Exploring a minibinder's interface with a PqqD family protein

The target is a PqqD family protein from Bacteroidales, or possibly one domain of it: MSIQFPILNISLSNLSSQVLEETHIGDLWDYPGDNSIFEEYYNNQKYVDQSGHIFKIIGKRKSNFINSIIHFNKKELIFEDCGETISFSVLKDFLINRYNSLDDNLAKSVLIRLTKQSKNIKDLIG

The site centers on a target helix carrying the hydrophobic residues L106, A107, V110, L111 and L114, with the charged D104 and R113 alongside.

The starting binder has 63 residues and three helices, the first two facing the target: MRRYRAVRLALDRLEARMGDDPEALREAMEFLLEAYRRGKIDGEEAARWADRLYERYRRARRR

Predicted structure:
């Protein structure tokens, strides 16, 4: 499985509903230690990678010996390949809608402008 | 625990788009200062972001 990180959450409809969440995952160990936060906001959620391929988090597993040392015995994420892709235009519209739900007008205006100026999926994800 | 805020997300996006463009750096810095002025980011975090943005810009200019 060749996931092109960073990847972007496409399951959460607005950002104001998240307490302490990142919408982006940078590698297989990039998730919170709090299990209730993981189960509610990460597990079973869908992500899009830099190529527009869609994956779903289905759990965690022990890393091999070397990665366990590097990541202090933190389990790595298990992704299921959904066998689907998202188009640039669909992802762009999704993000504009997501950002329009923000209460923070300063951040909202920047995020919407940058999204509208994007030319490809990599621009949209960052 | 890592936290995600609209201001930090906007800063991440501005940083990713900045490259070696001095006007993009200026925009990012002005956004950072405005976020600080509005109390959405404290001075220590604002200083760290300013250093991070400038260093990213300098590295891009060297190429």
């Amino acid at each position: 499985m060749s996931i092109q990180f960073p990847i972007l959450n496409i399951s959460l409809s607005n950002l104001s509903s998240q307490v302490l969440e990142e919408t982006h995952i940078g590698d297989l160990w990039d998730y919170p230690g709090d299990n209730s936060i993981f189960e509610e906001y990460y597990n079973n959620q869908k992500y899009v990678d830099q190529s527009g391929h869609i994956f779903k988090i289905i759990g965690k597993r022990k890393s091999n010996f070397i990665n366990s040392i590097i990541h202090f015995n933190k389990k790595e994420l298990i992704f299921e390949d959904c066998g689907e892709t998202i188009s640039f235009s669909v992802l762009k519209d999704f993000l504009i809608n997501r950002y329009n739900s923000l209460d923070d007008n300063l951040a909202k205006s920047v995020l919407i402008r940058l999204t509208k100026q994007s030319k490809n999926i990599k621009d949209l994800i960052g | 625990m890592r936290r995600y805020r609209a201001v930090r997300l906007a800063l991440d996006r501005l940083e990713a788009r900045m490259g070696d463009d001095p006007e993009a750096l200026r925009e990012a810095m002005e956004f950072l200062l405005e976020a600080y002025r509005r109390g959405k980011i404290d001075g220590e975090e604002a200083a760290r972001w300013a250093d991070r943005l400038y260093e990213r810009y300098r590295r891009a200019r060297r190429r």

All structures and effects on binding here come from computation, not measurement. Each mutant is built on, and compared with, the best design so far, and its replacements are kept only if it ranks better.

What does R2V/R13P/E27M do? The binder's R2 and E27 form salt bridges with target E22 and R113 respectively, while its own R13 rests on target L111.

Prediction: The mutant ranks far worse, with no reliable binding pose. Proline probably disrupts the first helix, and the other replacements remove paired charges.

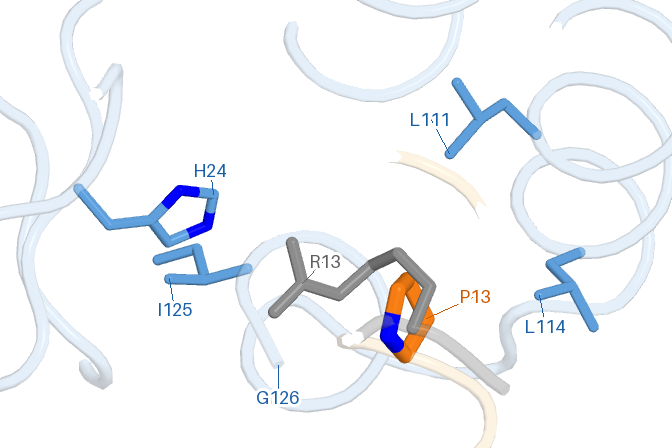
R13P laid onto the earlier pose near target L111 and L114, with the old side chain gray, the new one orange and target residues blue. In every panel, a dashed line is a polar contact in that particular model; the text follows the consensus of the predictions, so the two can differ.

How does R2Y/A10V/R38E fare? R2 pairs with target E22, A10 nestles among target A107, V110 and L111, and R38 leans on target L106.

Prediction: It comes out far behind. V10 keeps alanine's neighbors, Y2 has no lasting contact, and E38 sits near the like-charged target D104. Contacts change along the first helix, suggesting that valine crowds a tight spot.

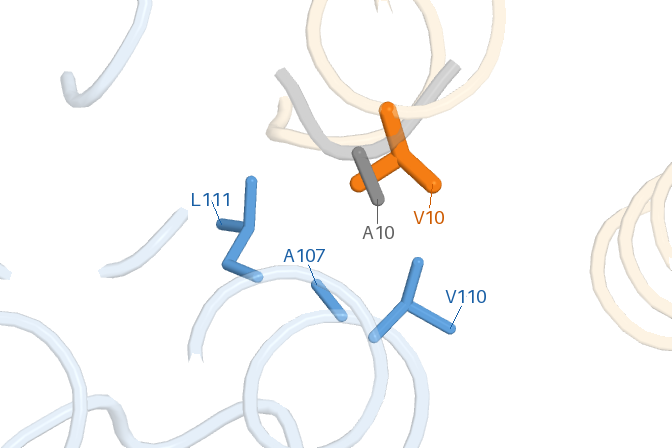
A10V among target A107, V110 and L111.

What about M1V/R13S/K40H? M1 grazes target L20, R13 lies against target L111, and K40 forms a salt bridge with target D104.

Prediction: This set is expected to reduce affinity. V1 makes no stable contact, while S13 and H40 only brush the target. Shorter reach and the missing salt bridge may both matter.

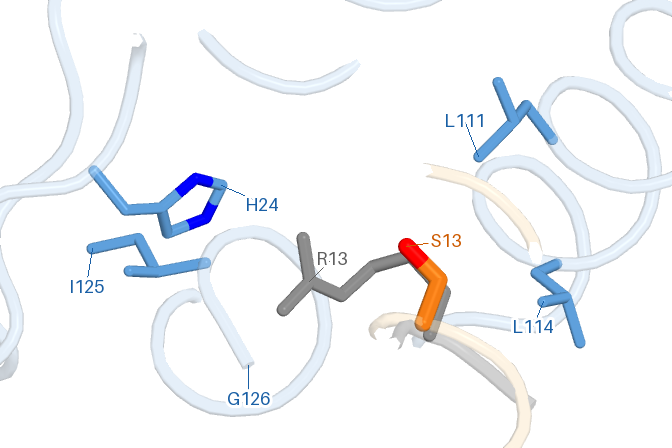
R13S near target L111 and L114.

How does R2L/R13V/E34K compare? The original residues meet target E22, L111 and L106, respectively.

Prediction: It underperforms badly in silico and cannot be placed with confidence. Valine is short and suits helices poorly, which may compound the loss of R2's charge.

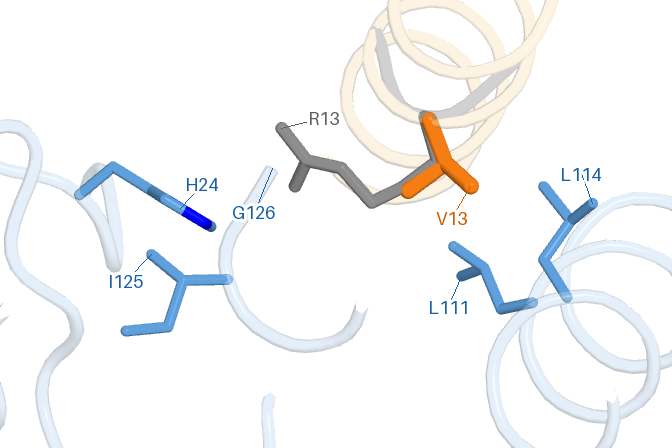
R13V laid onto the earlier pose near target L111 and L114.

What follows from M18I/M29L/R58E? These binder residues lie in a loop, the second helix and the third helix, none in sustained contact with the target.

Prediction: The mutant ranks worse. The new residues also stay off the target, so contacts do not explain the result.

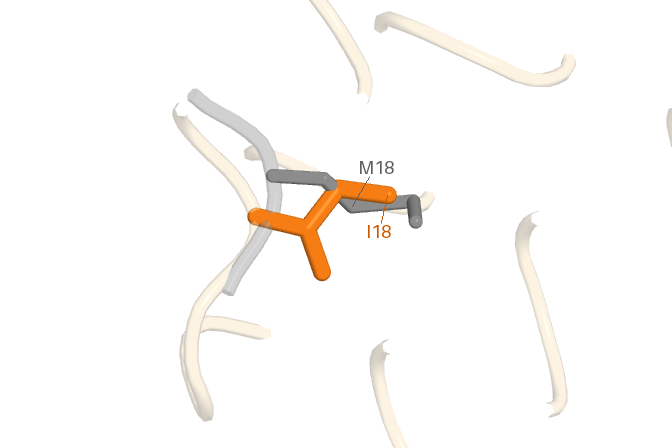
M18I, with no target residue close enough to draw.

What happens with R3Y/R13W/R17L? R3 has no regular partner, R13 touches target L111, and R17 hydrogen-bonds to target S118 and the backbone of target L114.

Prediction: Affinity is expected to fall sharply, and no dependable pose emerges. Leucine cannot make R17's side-chain hydrogen bonds, and tryptophan may be too bulky here.

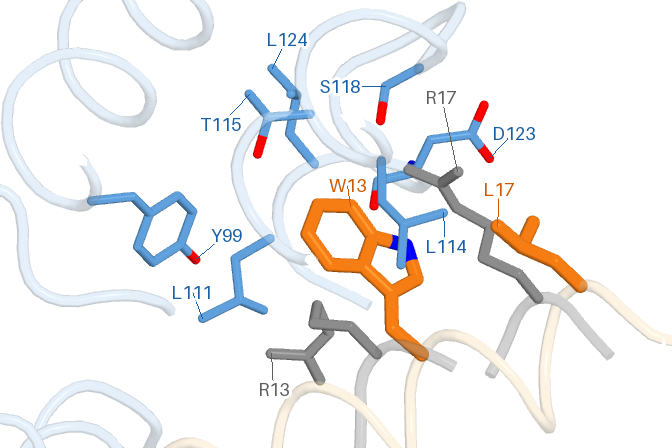
R13W and R17L near target L111, L114 and S118.

Where does L9A/K40L/W49Y land? L9 sits against target Y99 and L111, K40 pairs with target D104, and W49, in the third helix, has no stable target contact.

Prediction: It comes out far behind, with its placement uncertain. Losing hydrophobic bulk and a charge pair together is a plausible cause.

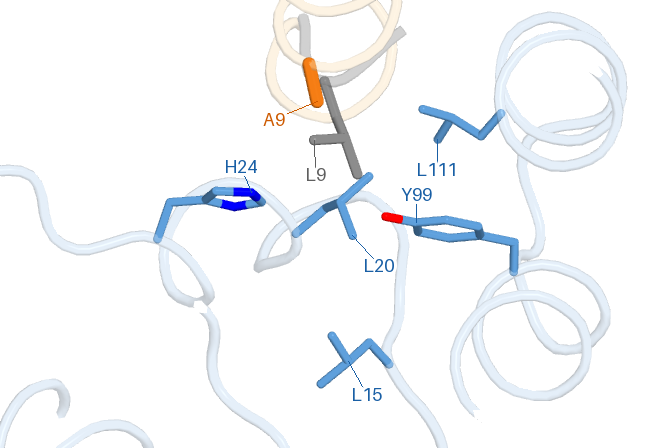
L9A near target L20, Y99 and L111.

What is the effect of Y4L/R13D/F31H? Y4 skims target E21, R13 meets target L111, and F31 covers target L106, A107 and V110.

Prediction: The mutant ranks far worse and lacks a credible pose. A short, acidic aspartate and a polar histidine are probably poor partners for this hydrophobic surface.

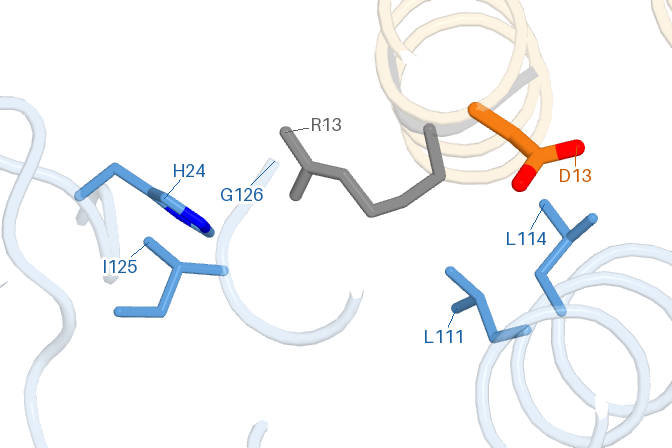
R13D laid onto the earlier pose near target L111 and L114.

How does D12R/D20G/E27D fare? Neither D12 in the first helix nor D20 in the following loop engages the target consistently, while E27 pairs with target R113.

Prediction: It outperforms the start in silico and becomes the best design so far. R12 reaches target H24, and D27 keeps the salt bridge. The binder's R13 gains contact with target L114 and a hydrogen bond to target T115. Arginine's reach may widen the interface, though the three replacements cannot be separated.

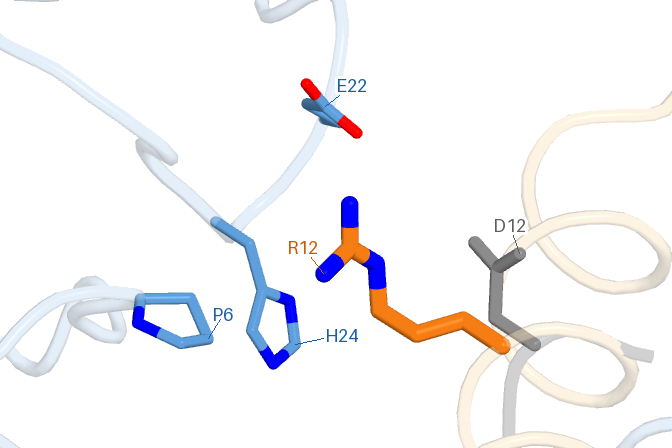
D12R near target P6, E22 and H24.

What does R2K/A10L/E34M do? R2 now just grazes target Q18, A10 sits among target A107, V110 and L111, and E34 rests on target L106.

Prediction: A large reduction in affinity is expected, with no trustworthy pose. Leucine may be too big for the space alanine occupies.

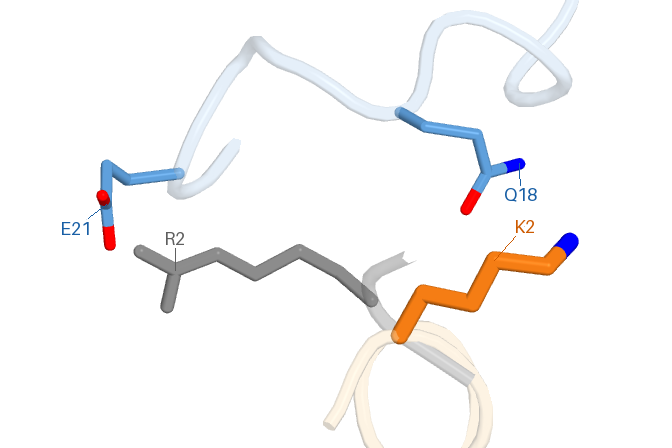
R2K laid onto the earlier pose near target Q18 and E21.

What about R2W/R5K/A10L? R2 and A10 sit as before, and R5 hydrogen-bonds to the target backbone at S17, Q18 and L20.

Prediction: The mutant ranks far worse. The binder shifts, bringing W2 to target D104 and A107, and K5 to target E21, H24 and D30. L10 touches target V110 and L111 but no longer A107, again consistent with crowding.

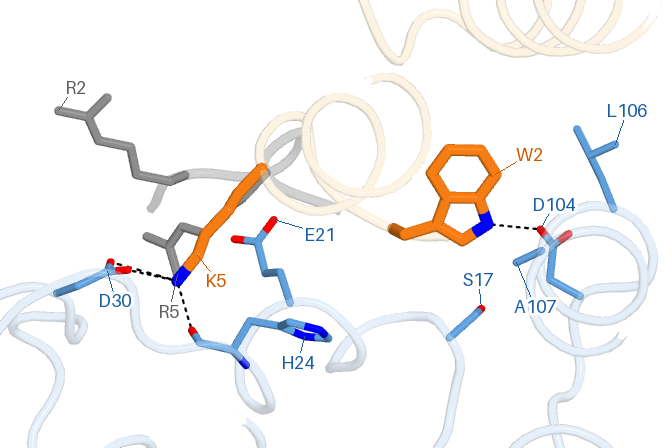
R5K and R2W near target E21, D30 and D104, with the old binder laid onto the new pose.

How does R5L/A6V/E34W compare? R5 holds the target backbone around Q18, A6 touches target L102 and D104, and E34 meets target L106.

Prediction: It underperforms by a wide margin in silico. L5 loses the hydrogen bonds, V6 touches target L102 and A107, and W34 stays on target L106. The binder's A10, R38 and K40 each lose some packing, so added bulk may unseat the helices.

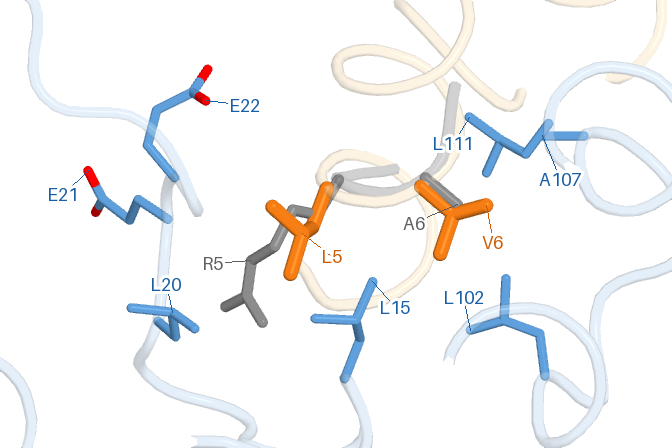
R5L and A6V near target L20, L102 and A107.

What happens with R12D/R13A/R17Y? R12 lies on target H24. R13 touches target L111 and L114 and hydrogen-bonds to target T115, S118, D123 and L124, while R17 bonds to the backbone of target L114.

Prediction: The mutant comes out far behind. In a shifted pose, D12 approaches the like-charged target E21, A13 hardly reaches the target, and Y17 engages target D123. Losing the arginines' hydrogen-bond network probably contributes.

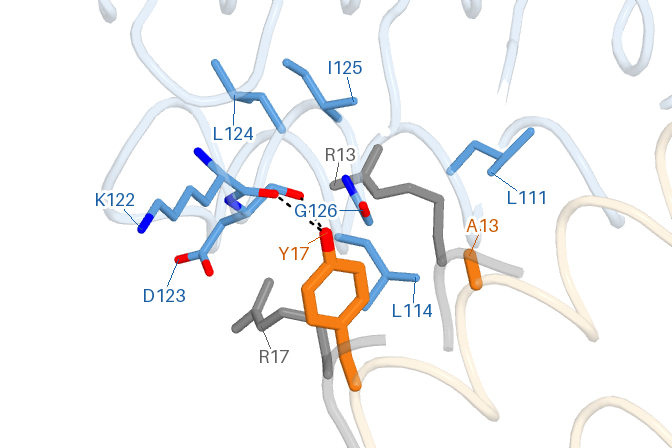
R13A and R17Y near target L111, L114 and D123.

What follows from R5E/R17L/A35S? R5 and R17 both hydrogen-bond to the target backbone, and A35 skims target L106.

Prediction: These replacements are expected to reduce affinity. E5 lies against target E21, L17 rests on target L114 and D123, and S35 remains peripheral. Lost hydrogen bonds and neighboring negative charges are likely costs.

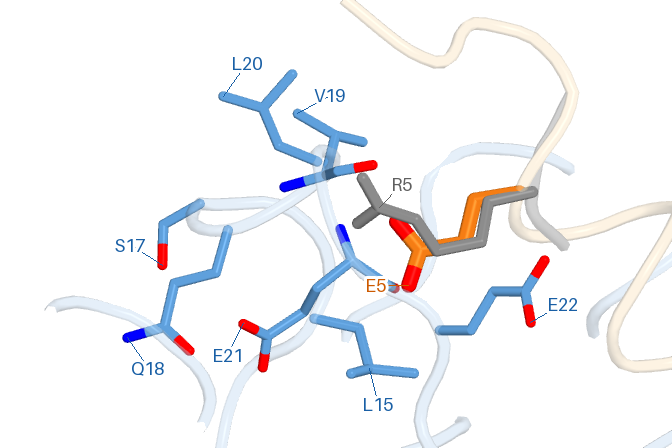
R5E near target Q18, L20 and E21.

Where does R2A/D27E/F31A land? R2 brushes target Q18, D27 pairs with target R113, and F31 spans target L106, A107 and V110.

Prediction: It ranks far worse. A2 and E27 preserve the earlier contacts, but A31 only grazes target L106. That makes the missing aromatic ring the likeliest cause.

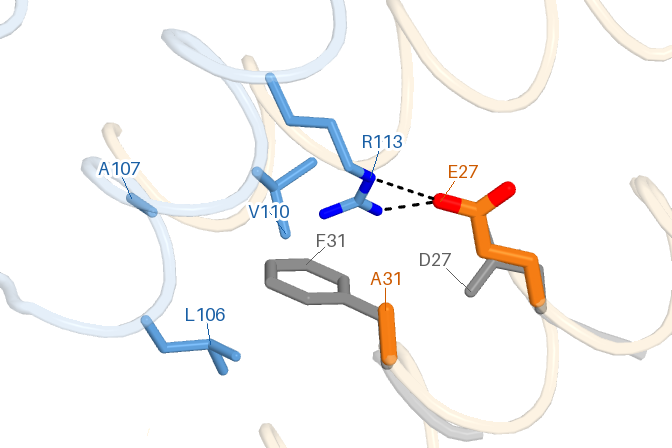
F31A and D27E near target L106, A107, V110 and R113.

What is the effect of R13Q/P22A/L53F? R13 lies across target L111 and L114 and makes hydrogen bonds nearby. P22 and L53, in the second and third helices, have no lasting target contact.

Prediction: The combination is expected to enhance affinity and is carried forward. Q13 stays on target L111 and bonds to the backbone of target I125. R5 gains contact with target E21, and R17 bonds to the backbone of target D123. Glutamine seems to preserve a useful mix of reach and polarity. A22 and F53 remain off the interface but could help through the fold.

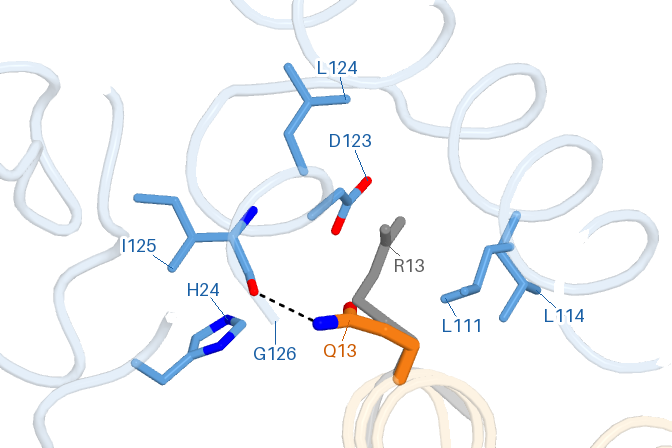
R13Q near target L111, L114 and I125.

How does A10G/A16E/F31I fare? A10 and F31 share the target patch around A107 and V110, and A16 touches the target's last residue, G126.

Prediction: It underperforms heavily in silico, leaving the pose unresolved. Glycine may loosen the helix, isoleucine lacks the ring's broad face, and glutamate could repel the target's terminal carboxylate.

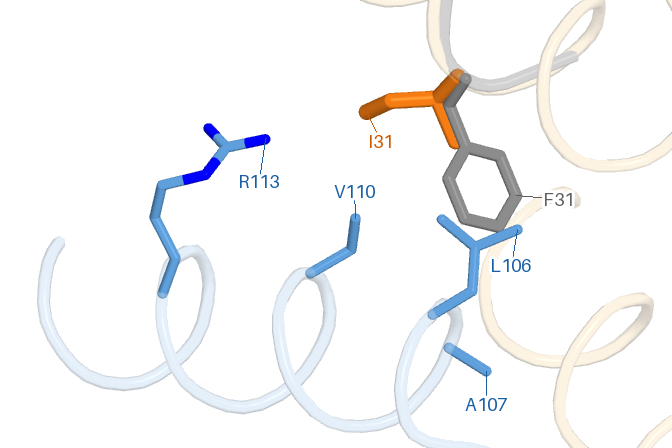
F31I laid onto the earlier pose near target L106, A107 and V110.

What does M18I/M29L/R38E do? Neither methionine has a regular target partner, and R38 leans on target L106.

Prediction: The mutant comes out ahead and becomes the best design so far. I18 and L29 stay off the target and E38 only skims target L106, so contacts offer no explanation. All three appeared earlier in losing mutants, a reminder that a group's result need not apply to each member.

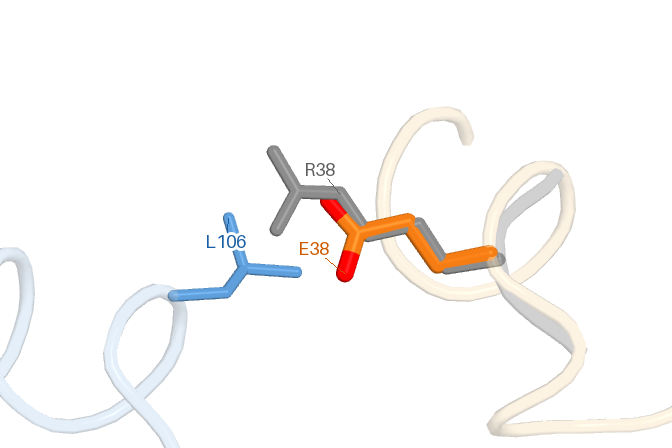
R38E beside target L106.

How does R5E/L14F/D27E compare? R5 now rests on target L20, L14 on target V110 and L114, and D27 pairs with target R113.

Prediction: It ranks worse. F14 keeps leucine's partners, E5 merely brushes target E21, and E27 loses the salt bridge, although glutamate made it in earlier designs. A10 and F31 both lose target A107, perhaps because the larger F14 nudges the binder away.

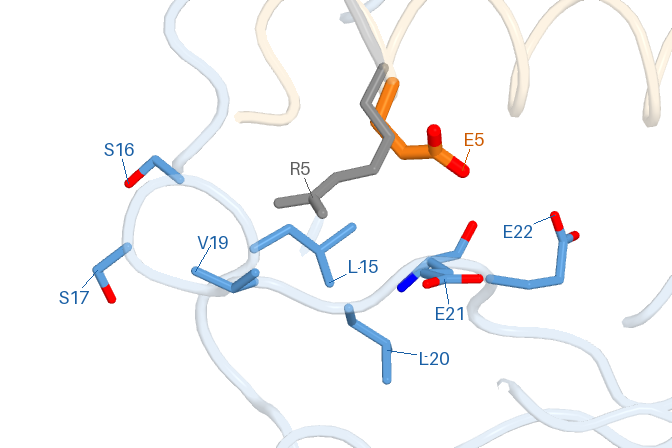
R5E near target L20, E21 and E22.

The best design overall carries D12R/R13Q/M18I/D20G/P22A/E27D/M29L/R38E/L53F. It ranks far better than the start and has a confidently predicted interface.

Its sequence is: MRRYRAVRLALRQLEARIGGDAEALRDALEFLLEAYREGKIDGEEAARWADRFYERYRRARRR

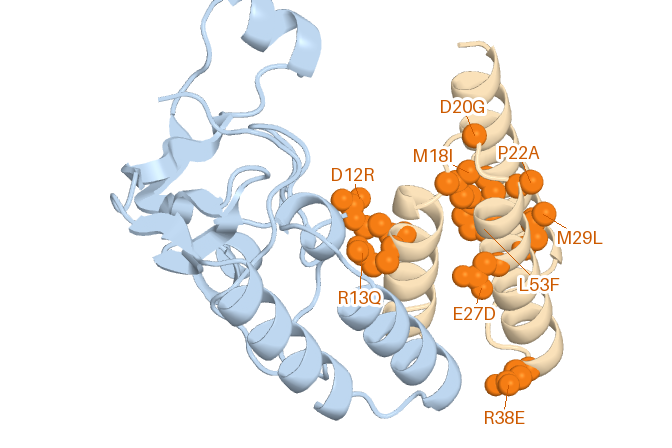
The final complex, with the target pale blue, the binder pale orange and side chains that differ from the start as orange spheres.

What does this target want from a binder? Replacements always came in groups, so preferences at single positions are inferences. The predictions favor a closely fitted hydrophobic center: small alanines at binder positions 6 and 10, leucines at 9 and 14 against target L111, V110 and L114, and the ring of F31 over target L106, A107 and V110.

Around that center, they favor long polar side chains: R5 by target L20, R12 on target H24, Q13 reaching the backbone of target I125, and R17 bonding to target L114, S118 and D123. Complementary charges hold the edges, with D27 facing target R113 and K40 facing target D104.

The predictions argue against glycine or larger side chains at binder position 10, shrinking F31, short or hydrophobic residues at 13, acids at 5 and 12, and giving up R17's hydrogen bonds or K40's charge.